Researcher: The binder covers a patch of helix, strand and loop on an anti-sigma factor antagonist from an unclassified Rhodococcus, where hydrophobic side chains lie beside acidic ones.

The target sequence is: MNRNHDTRSVEVTTARDGSVLIVSVRGDLDLDSTPMLTAALDRALSQTMPSAVIVDLTEVAFLSSTGMTALIDTHRRIGALAVVSNGPATTRPLMLVGLDEMLSLHADLDTALAAVSS

The starting binder, a nanobody, is: QVQLVESGGGLVQAGGSLRLSCAVSGRTDDILLMGWFRQAPGKEREFVATIKTYIDKTLYADSVKGRFTISRDTAKNMVFLQMNSLKIEDTALYYCAVSKAISAGGRFRVSTVDYWGQGTQVTVSS

In silico complex, binder last:
């Protein structure tokens, strides 16, 4: 039978731009998939501590409360978290819960990079 | 590219009202904040009011709370500032502004504005 759960609906990639860690997410961030994000963050942060982290959500189709909790936990851990979000699937929930006021929120990656690199 | 054109400024007596309009043209789907700043002669540009575009939540400078109301017409890409109970100290050049970012703390700062209008003058006389 169709096992949409089993096909893994999220991809997480990391890259560095100087001392900035960029974490790009594609797909859904829900209870089942958010551990992929937290594992990628834990691995990257255990290597060299970045000066800032950017989590790019522009390819995220659904952002759950579990996904938002992971962003809160990342912010508390490093203090310099920026989020890239430019669609109703991610920007609306972030604004409704007030996370846009806790986190630095940007519509595109270039704006986020400029903000964290100064 | 985004262009902003303000209108509705003018001369008004203290206690009076004015409504400012801002026509926003260009691509707006990545704009997170729209709002108003003002600059009195010899002063730095200061925040007046903002609206978060995805949820229509409004924030105001303390000096204008209860007197000014920001609103928008999404279908027409218009932003408005209704100014009531105007005071002499409200005299300033009023700027429409938009941003693709929200700073930590939720403030709409001059440094985060991506596009400015040319401004419309509001002069309040006694």
């Amino acid at each position: 039978m169709n096992r949409n759960h089993d096909t893994r609906s999220v991809e997480v990639t990391t890259a560095r731009d100087g001392s900035v860690l960029i974490v790009s997410v594609r797909g859904d961030l829900d209870l089942d998939s958010t551990p992929m994000l937290t594992a990628a963050l834990d691995r990257a942060l255990s290597q060299t501590m970045p000066s800032a982290v950017i989590v790019d959500l522009t390819e995220v189709a659904f952002l759950s409360s579990t996904g938002m909790t992971a962003l809160i936990d990342t912010h508390r851990r490093i203090g310099a978290l920026a989020v890239v979000s430019n669609g109703p699937a991610t920007t609306r929930p972030l604004m409704l819960v007030g996370l846009d006021e806790m986190l630095s929120l940007h519509a595109d990656l270039d704006t986020a990079l400029a903000a964290v690199s100064s | 590219q985004v262009q902003l054109v303000e209108s509705g400024g003018g001369l008004v007596q203290a206690g009076g009202s004015l409504r400012l309009s801002c026509a926003v043209s260009g691509r707006t789907d990545d704009i997170l904040l729209m709002g108003w700043f003002r600059q009195a002669p010899g002063k730095e540009r200061e925040f007046v009011a903002t609206i978060k575009t995805y949820i229509d939540k409004t924030l105001y400078a303390d000096s204008v709370k209860g007197r000014f109301t920001i609103s928008r017409d999404t279908a027409k890409n218009m932003v408005f500032l209704q100014m009531n109970s105007l005071k002499i100290e409200d005299t300033a050049l009023y700027y429409c502004a938009v941003s693709k970012a929200i700073s930590a703390g939720g403030r709409f700062r001059v440094s985060t504005v991506d596009y400015w209008g040319q401004g419309t003058q509001v002069t309040v006389s006694s």

How do they meet?

Modeller: The structures and outcomes here are all computed from models of the interface, not measured. Numbering runs sequentially along each chain rather than by an antibody scheme. The binder's Leu32 in CDR1 and Lys52, Tyr54 and Ile55 in CDR2 gather around target Met95. CDR3 makes backbone hydrogen bonds with target Glu101, Leu105 and Ala107.

Researcher: The first step is Ser103Gly in CDR3, where the serine only grazes target Asp100 and Leu103. Is that a stronger binder, a weaker binder or no change?

Modeller: No change is predicted, so the starting design remains the current lead. Glycine grazes the same residues, which suggests that the serine side chain contributes little.

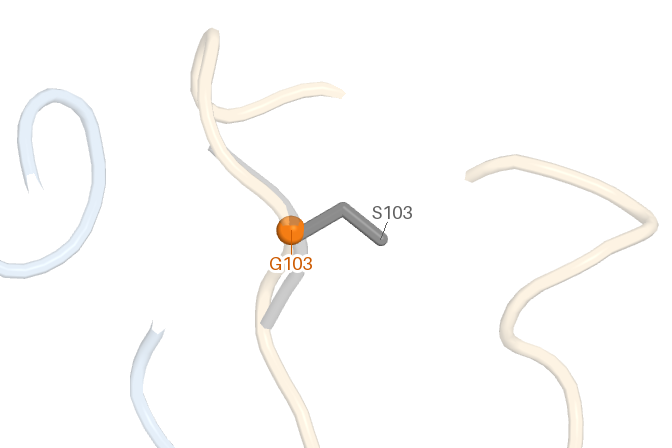
Ser103Gly is shown with the old side chain gray and the new residue orange; target residues, blue in close-ups, are too distant to appear here. Each close-up shows one of several predicted models, with close polar atoms joined by dashes; the text goes by what most predictions agree on, which may be fewer bonds.

Researcher: Does Ser103Phe, replacing that same loosely engaged serine, improve binding?

Modeller: Yes, it is a predicted improvement and becomes the current lead. The ring rests against target His106, though binder Ile102 loses its packing against target Leu105. A large aromatic side chain probably covers surface that serine and glycine cannot reach.

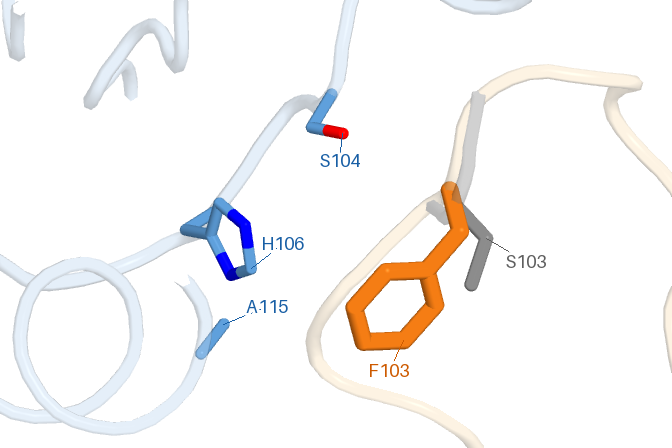
Ser103Phe is shown with target Ser104, His106 and Ala115.

Researcher: In CDR1, Asp29 just brushes target Asn86. Should I worry that Asp29Trp might wreck binding?

Modeller: No, it seems to leave predicted binding alone, and the swap is not kept. Despite its size, tryptophan also only brushes Asn86, so it apparently adds little buried surface.

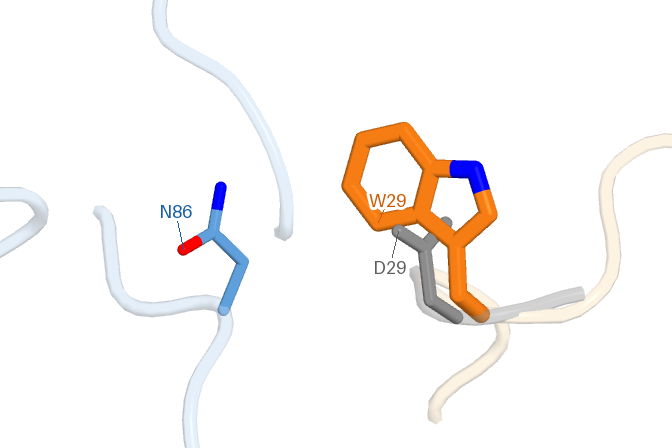
Asp29Trp is shown with target Asn86.

Researcher: Its neighbour Asp30 lies against target Ala107 and close to target Asp108. What happens to affinity with Asp30Gly?

Modeller: Predicted affinity rises, and Gly30 joins the current lead. Glycine makes only glancing contact with target Asn86 and Ala107. The salt bridge from binder Lys100 to target Asp108 is lost, as is the hydrogen bond from binder Tyr54's backbone to target Arg92. Relieving the repulsion between two nearby aspartates plausibly outweighs both losses.

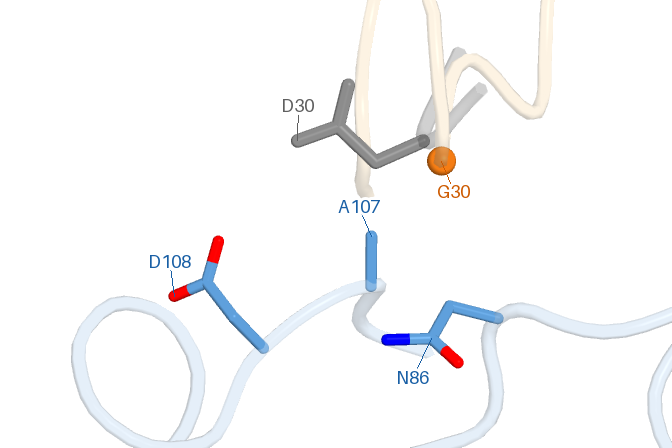
Asp30Gly is shown with target Asn86, Ala107 and Asp108.

Researcher: Ala104 in CDR3 hydrogen-bonds through its backbone to target Ser104. In deciding what to keep, should we expect Ala104Trp to bind worse than the current lead?

Modeller: Yes, it is predicted to bind worse, so alanine stays. Tryptophan packs against target Ala80, Leu81, Leu103 and Ser104 and hydrogen-bonds to the Leu81 backbone. The backbones of binder Tyr54 and Ile102 also gain hydrogen bonds, to target Arg92 and Ser104 respectively. These added contacts do not explain the decline.

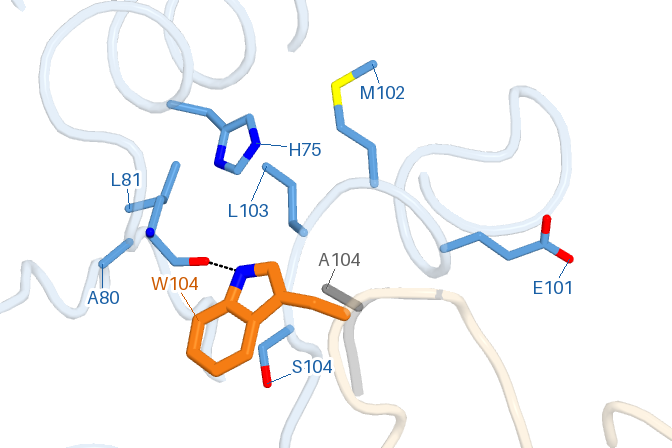
Ala104Trp is shown with target residues including Ala80, Leu81, Leu103 and Ser104.

Researcher: Lys52 in CDR2 lies against target Met95 and forms salt bridges with target Asp100 and Glu101. Is Lys52Tyr expected to keep, gain or lose binding?

Modeller: It is expected to lose a great deal, and the current lead keeps lysine. Tyrosine still meets Met95 and hydrogen-bonds to Asp100, but both salt bridges disappear. Lysine probably suits this spot because its hydrocarbon stem can lie on methionine while its positive tip pairs with both acids. A neutral hydroxyl cannot supply that charge.

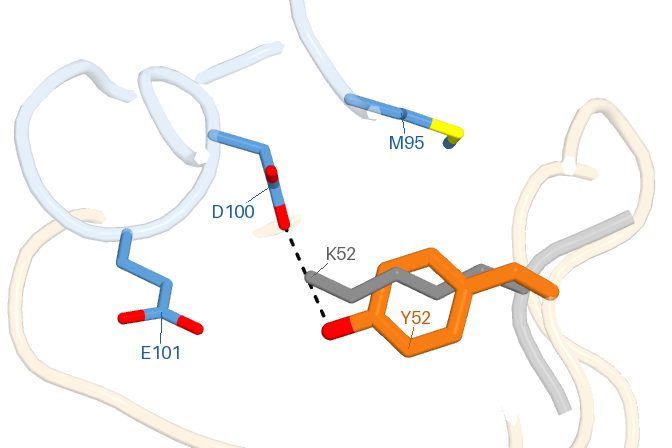
Lys52Tyr is shown with target Met95, Asp100 and Glu101.

Researcher: The next step is Gly30Asp + Ile55Val. Gly30 skims target Asn86 and Ala107, while Ile55 in CDR2 sits on target Met95 and Leu96. Stronger, weaker or unchanged?

Modeller: Weaker, by prediction, so neither swap is carried forward. Asp30 again sits near the like charge of target Asp108, while valine contacts target Arg92, Met95 and Leu96. The binder's Lys100 salt bridge and Tyr54 backbone hydrogen bond return. Renewed repulsion could account for the loss, so valine's own effect is unknown.

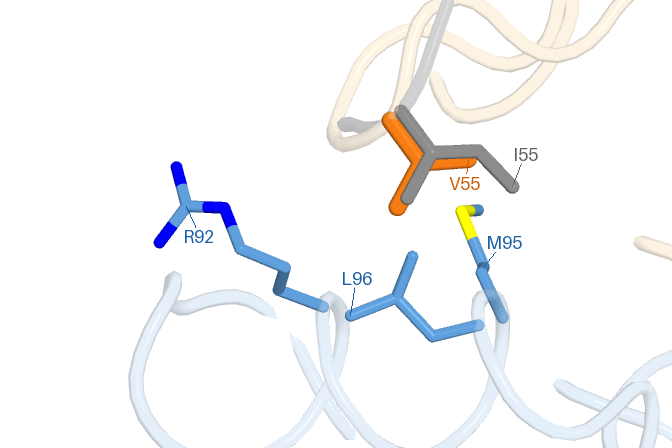
Ile55Val is shown with target Arg92, Met95 and Leu96.

Researcher: Consider Ile55Arg + Ile102Leu. Ile55 rests on target Met95 and Leu96, and Ile102 in CDR3 packs against target Asp100 and pairs backbone to backbone with target Leu105. Is this variant an improvement?

Modeller: No, it is a large predicted regression, and both isoleucines stay. The binder cannot be placed reliably on the target, so there are no new contacts to interpret. Arginine may put charge on a hydrophobic patch, or leucine's different branching may disturb CDR3, but this step cannot separate the two.

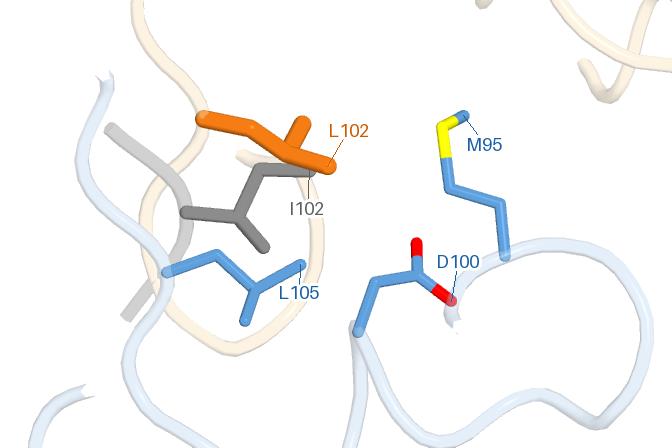
Ile102Leu is shown with target Met95, Asp100 and Leu105.

Researcher: In the current lead's CDR3, Phe103 contacts target His106 and Ala115, and Gly106 hardly reaches target Glu101. I'm worried Phe103Thr + Gly106Tyr might wreck binding. Should I be?

Modeller: Binding is predicted to worsen, yes, and the pair is dropped. Threonine only grazes target Asp100, Leu103 and Ser104, and tyrosine finds no stable partner on the target. Losing the aromatic packing is a likely cause, given the earlier swaps at 103, although replacing a flexible glycine could also cost something.

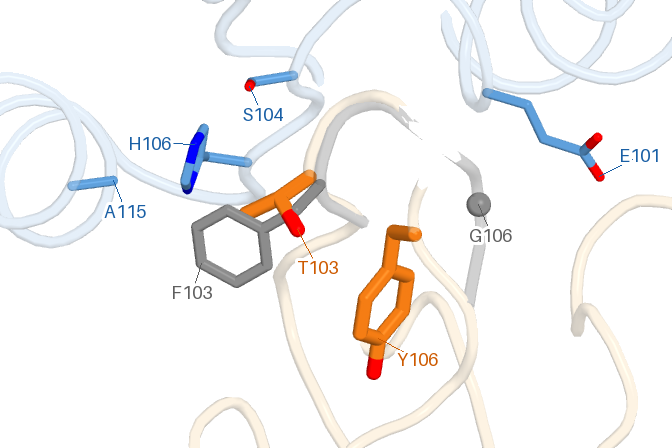
Phe103Thr + Gly106Tyr is shown with target Glu101, Ser104, His106 and Ala115.

Researcher: Ala101 in CDR3 sits against target His106. What does Ala101Arg do to affinity?

Modeller: Computed affinity falls, so alanine remains. Arginine keeps the His106 contact and reaches target Thr111, and binder Tyr54 regains its backbone hydrogen bond to target Arg92. The contacts show no obvious penalty, but a long, charged side chain may fit poorly where a methyl group sits comfortably.

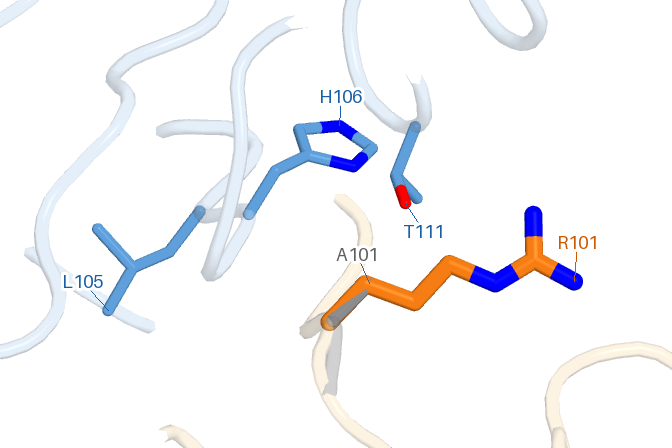
Ala101Arg is shown with target Leu105, His106 and Thr111.

Researcher: Neither Asp29 in CDR1 nor Asp114 in CDR3 now touches the target consistently. Should Asp29Trp + Asp114Ser bind worse than the current lead?

Modeller: No, it is predicted to bind better, and both swaps are carried forward. Trp29 packs against target Asn86, binder Ile55 gains contact with target Arg92, and Ser114 has no lasting target contact. Removing two negative charges may help against an acidic surface. Asp29Trp alone makes no clear difference in an earlier background, and Asp114Ser has no step of its own, so neither can take the credit.

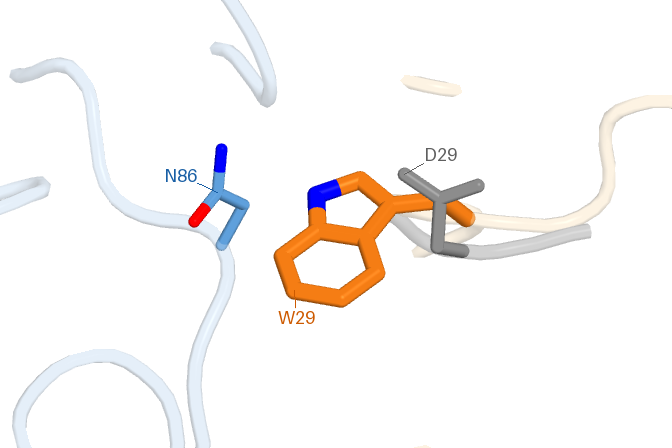
Asp29Trp is shown beside target Asn86.

Researcher: With Trp29 now lying on target Asn86, would Trp29Gln keep, gain or lose binding?

Modeller: It is expected to keep it, and the current lead retains tryptophan. Glutamine makes no persistent target contact, while binder Ala104 gains a backbone hydrogen bond to target Ser104. The tryptophan's packing therefore looks dispensable.

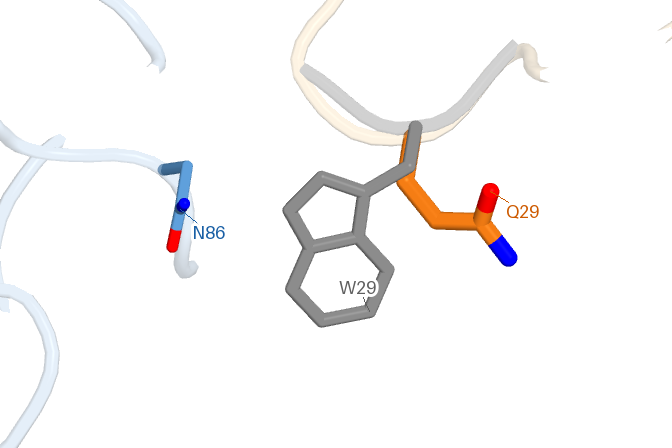
Trp29Gln is shown with target Asn86.

Researcher: Back at binder Ala101, which rests on target His106, how would you class Ala101Tyr: stronger, weaker or no change?

Modeller: Much weaker in the prediction, so it is set aside. Tyrosine contacts His106 and the binder's Ala104 backbone bonds to target Ser104, but binder Phe103 loses its packing against both His106 and Ala115. The new ring appears to crowd out the existing one. Together with the arginine result, this suggests that position 101 needs to stay small.

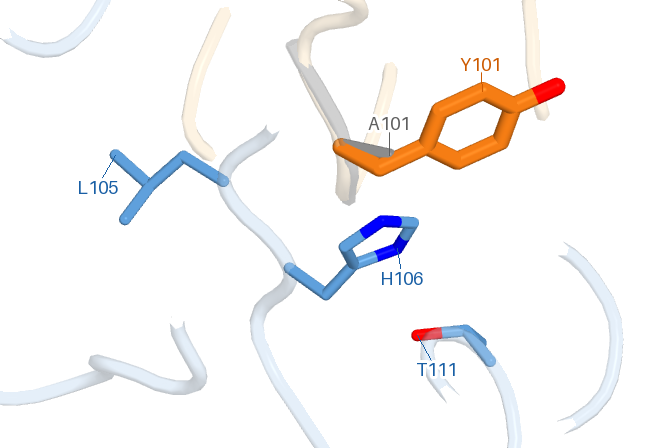
Ala101Tyr is shown with target Leu105, His106 and Thr111.

Researcher: Binder Ile55 now touches Arg92, Met95 and Leu96 on a target helix. Does Ile55Leu improve binding?

Modeller: No, it is a predicted regression, and isoleucine stays. Leucine touches the same residues, so the contacts leave the loss unexplained. Isoleucine's branch near the backbone may simply fit this surface better.

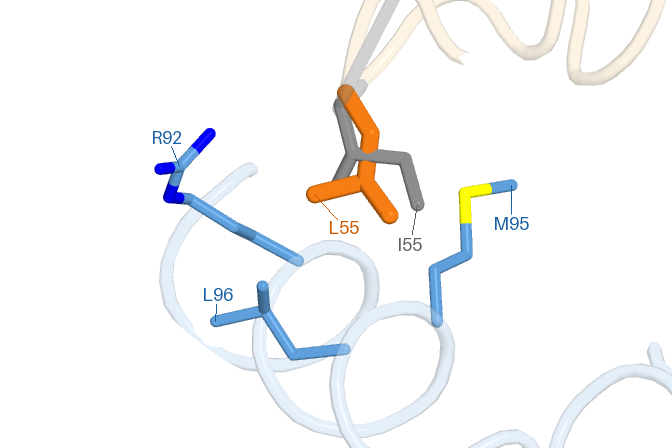
Ile55Leu is shown with target Arg92, Met95 and Leu96.

Researcher: Gly30 in CDR1 still only skims target Asn86 and Ala107. Is there reason to fear that Gly30Ser will damage binding?

Modeller: No, it is predicted to enhance it, and Ser30 enters the current lead. Serine itself merely brushes Ala107, but binder Leu32 now packs against that residue and binder Lys100 recovers its salt bridge with target Asp108. A small neutral side chain may steady the loop better than glycine, without aspartate's repulsion.

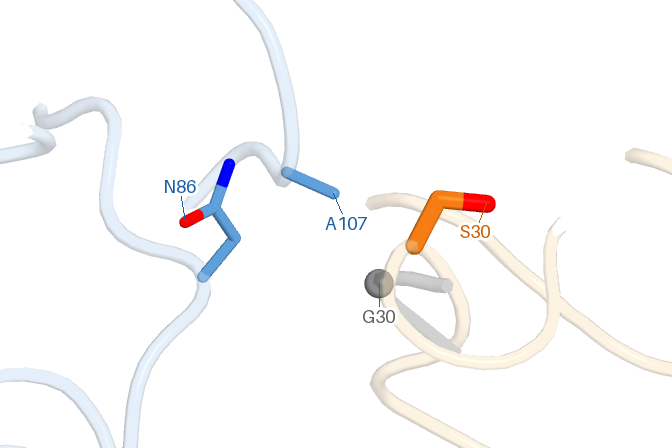
Gly30Ser is shown with target Asn86 and Ala107.

Researcher: Which design comes out best overall?

Modeller: The one carrying Asp29Trp + Asp30Ser + Ser103Phe + Asp114Ser. It is predicted to bind far better than the start, and its interface is modelled with confidence.

Its sequence is: QVQLVESGGGLVQAGGSLRLSCAVSGRTWSILLMGWFRQAPGKEREFVATIKTYIDKTLYADSVKGRFTISRDTAKNMVFLQMNSLKIEDTALYYCAVSKAIFAGGRFRVSTVSYWGQGTQVTVSS

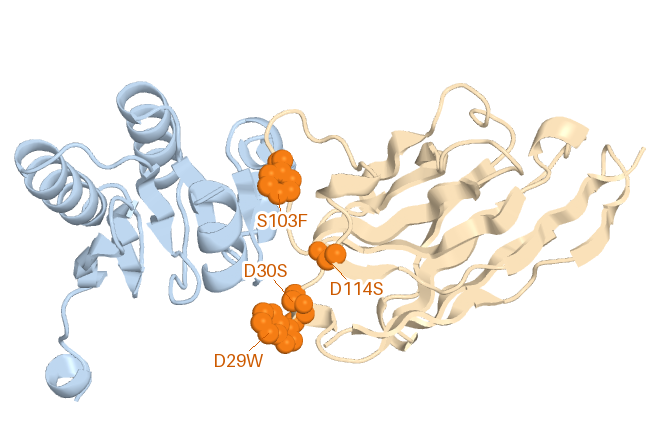
The whole final complex is shown with the target pale blue, the binder pale orange and the side chains that differ from the start as orange spheres.

Researcher: What does this target want from a binder, then?

Modeller: The predictions favor hydrophobic packing around target Met95, with positive charge facing the target's acids. Binder Leu32, Tyr54 and Ile55 supply that packing, with isoleucine preferred over leucine at 55. Binder Lys52 pairs with target Asp100 and Glu101, and binder Lys100 with target Asp108. The backbones of binder Lys100, Ile102 and Gly105 hold CDR3 along the target. Leu32, Tyr54, Lys100 and Gly105 are never swapped, so their roles rest on modelled contacts alone.

Around target His106, the favored arrangement is an aromatic ring at binder position 103 beside a small alanine at 101. Binder position 30 does best with small, neutral serine, while 29 tolerates quite different side chains. The predictions argue against an acid at binder position 30, losing the positive charge at 52, bulk at 101 or 104, and the pair Ile55Arg + Ile102Leu. They favor side chains that match the local charge and space over those that merely touch more of the target.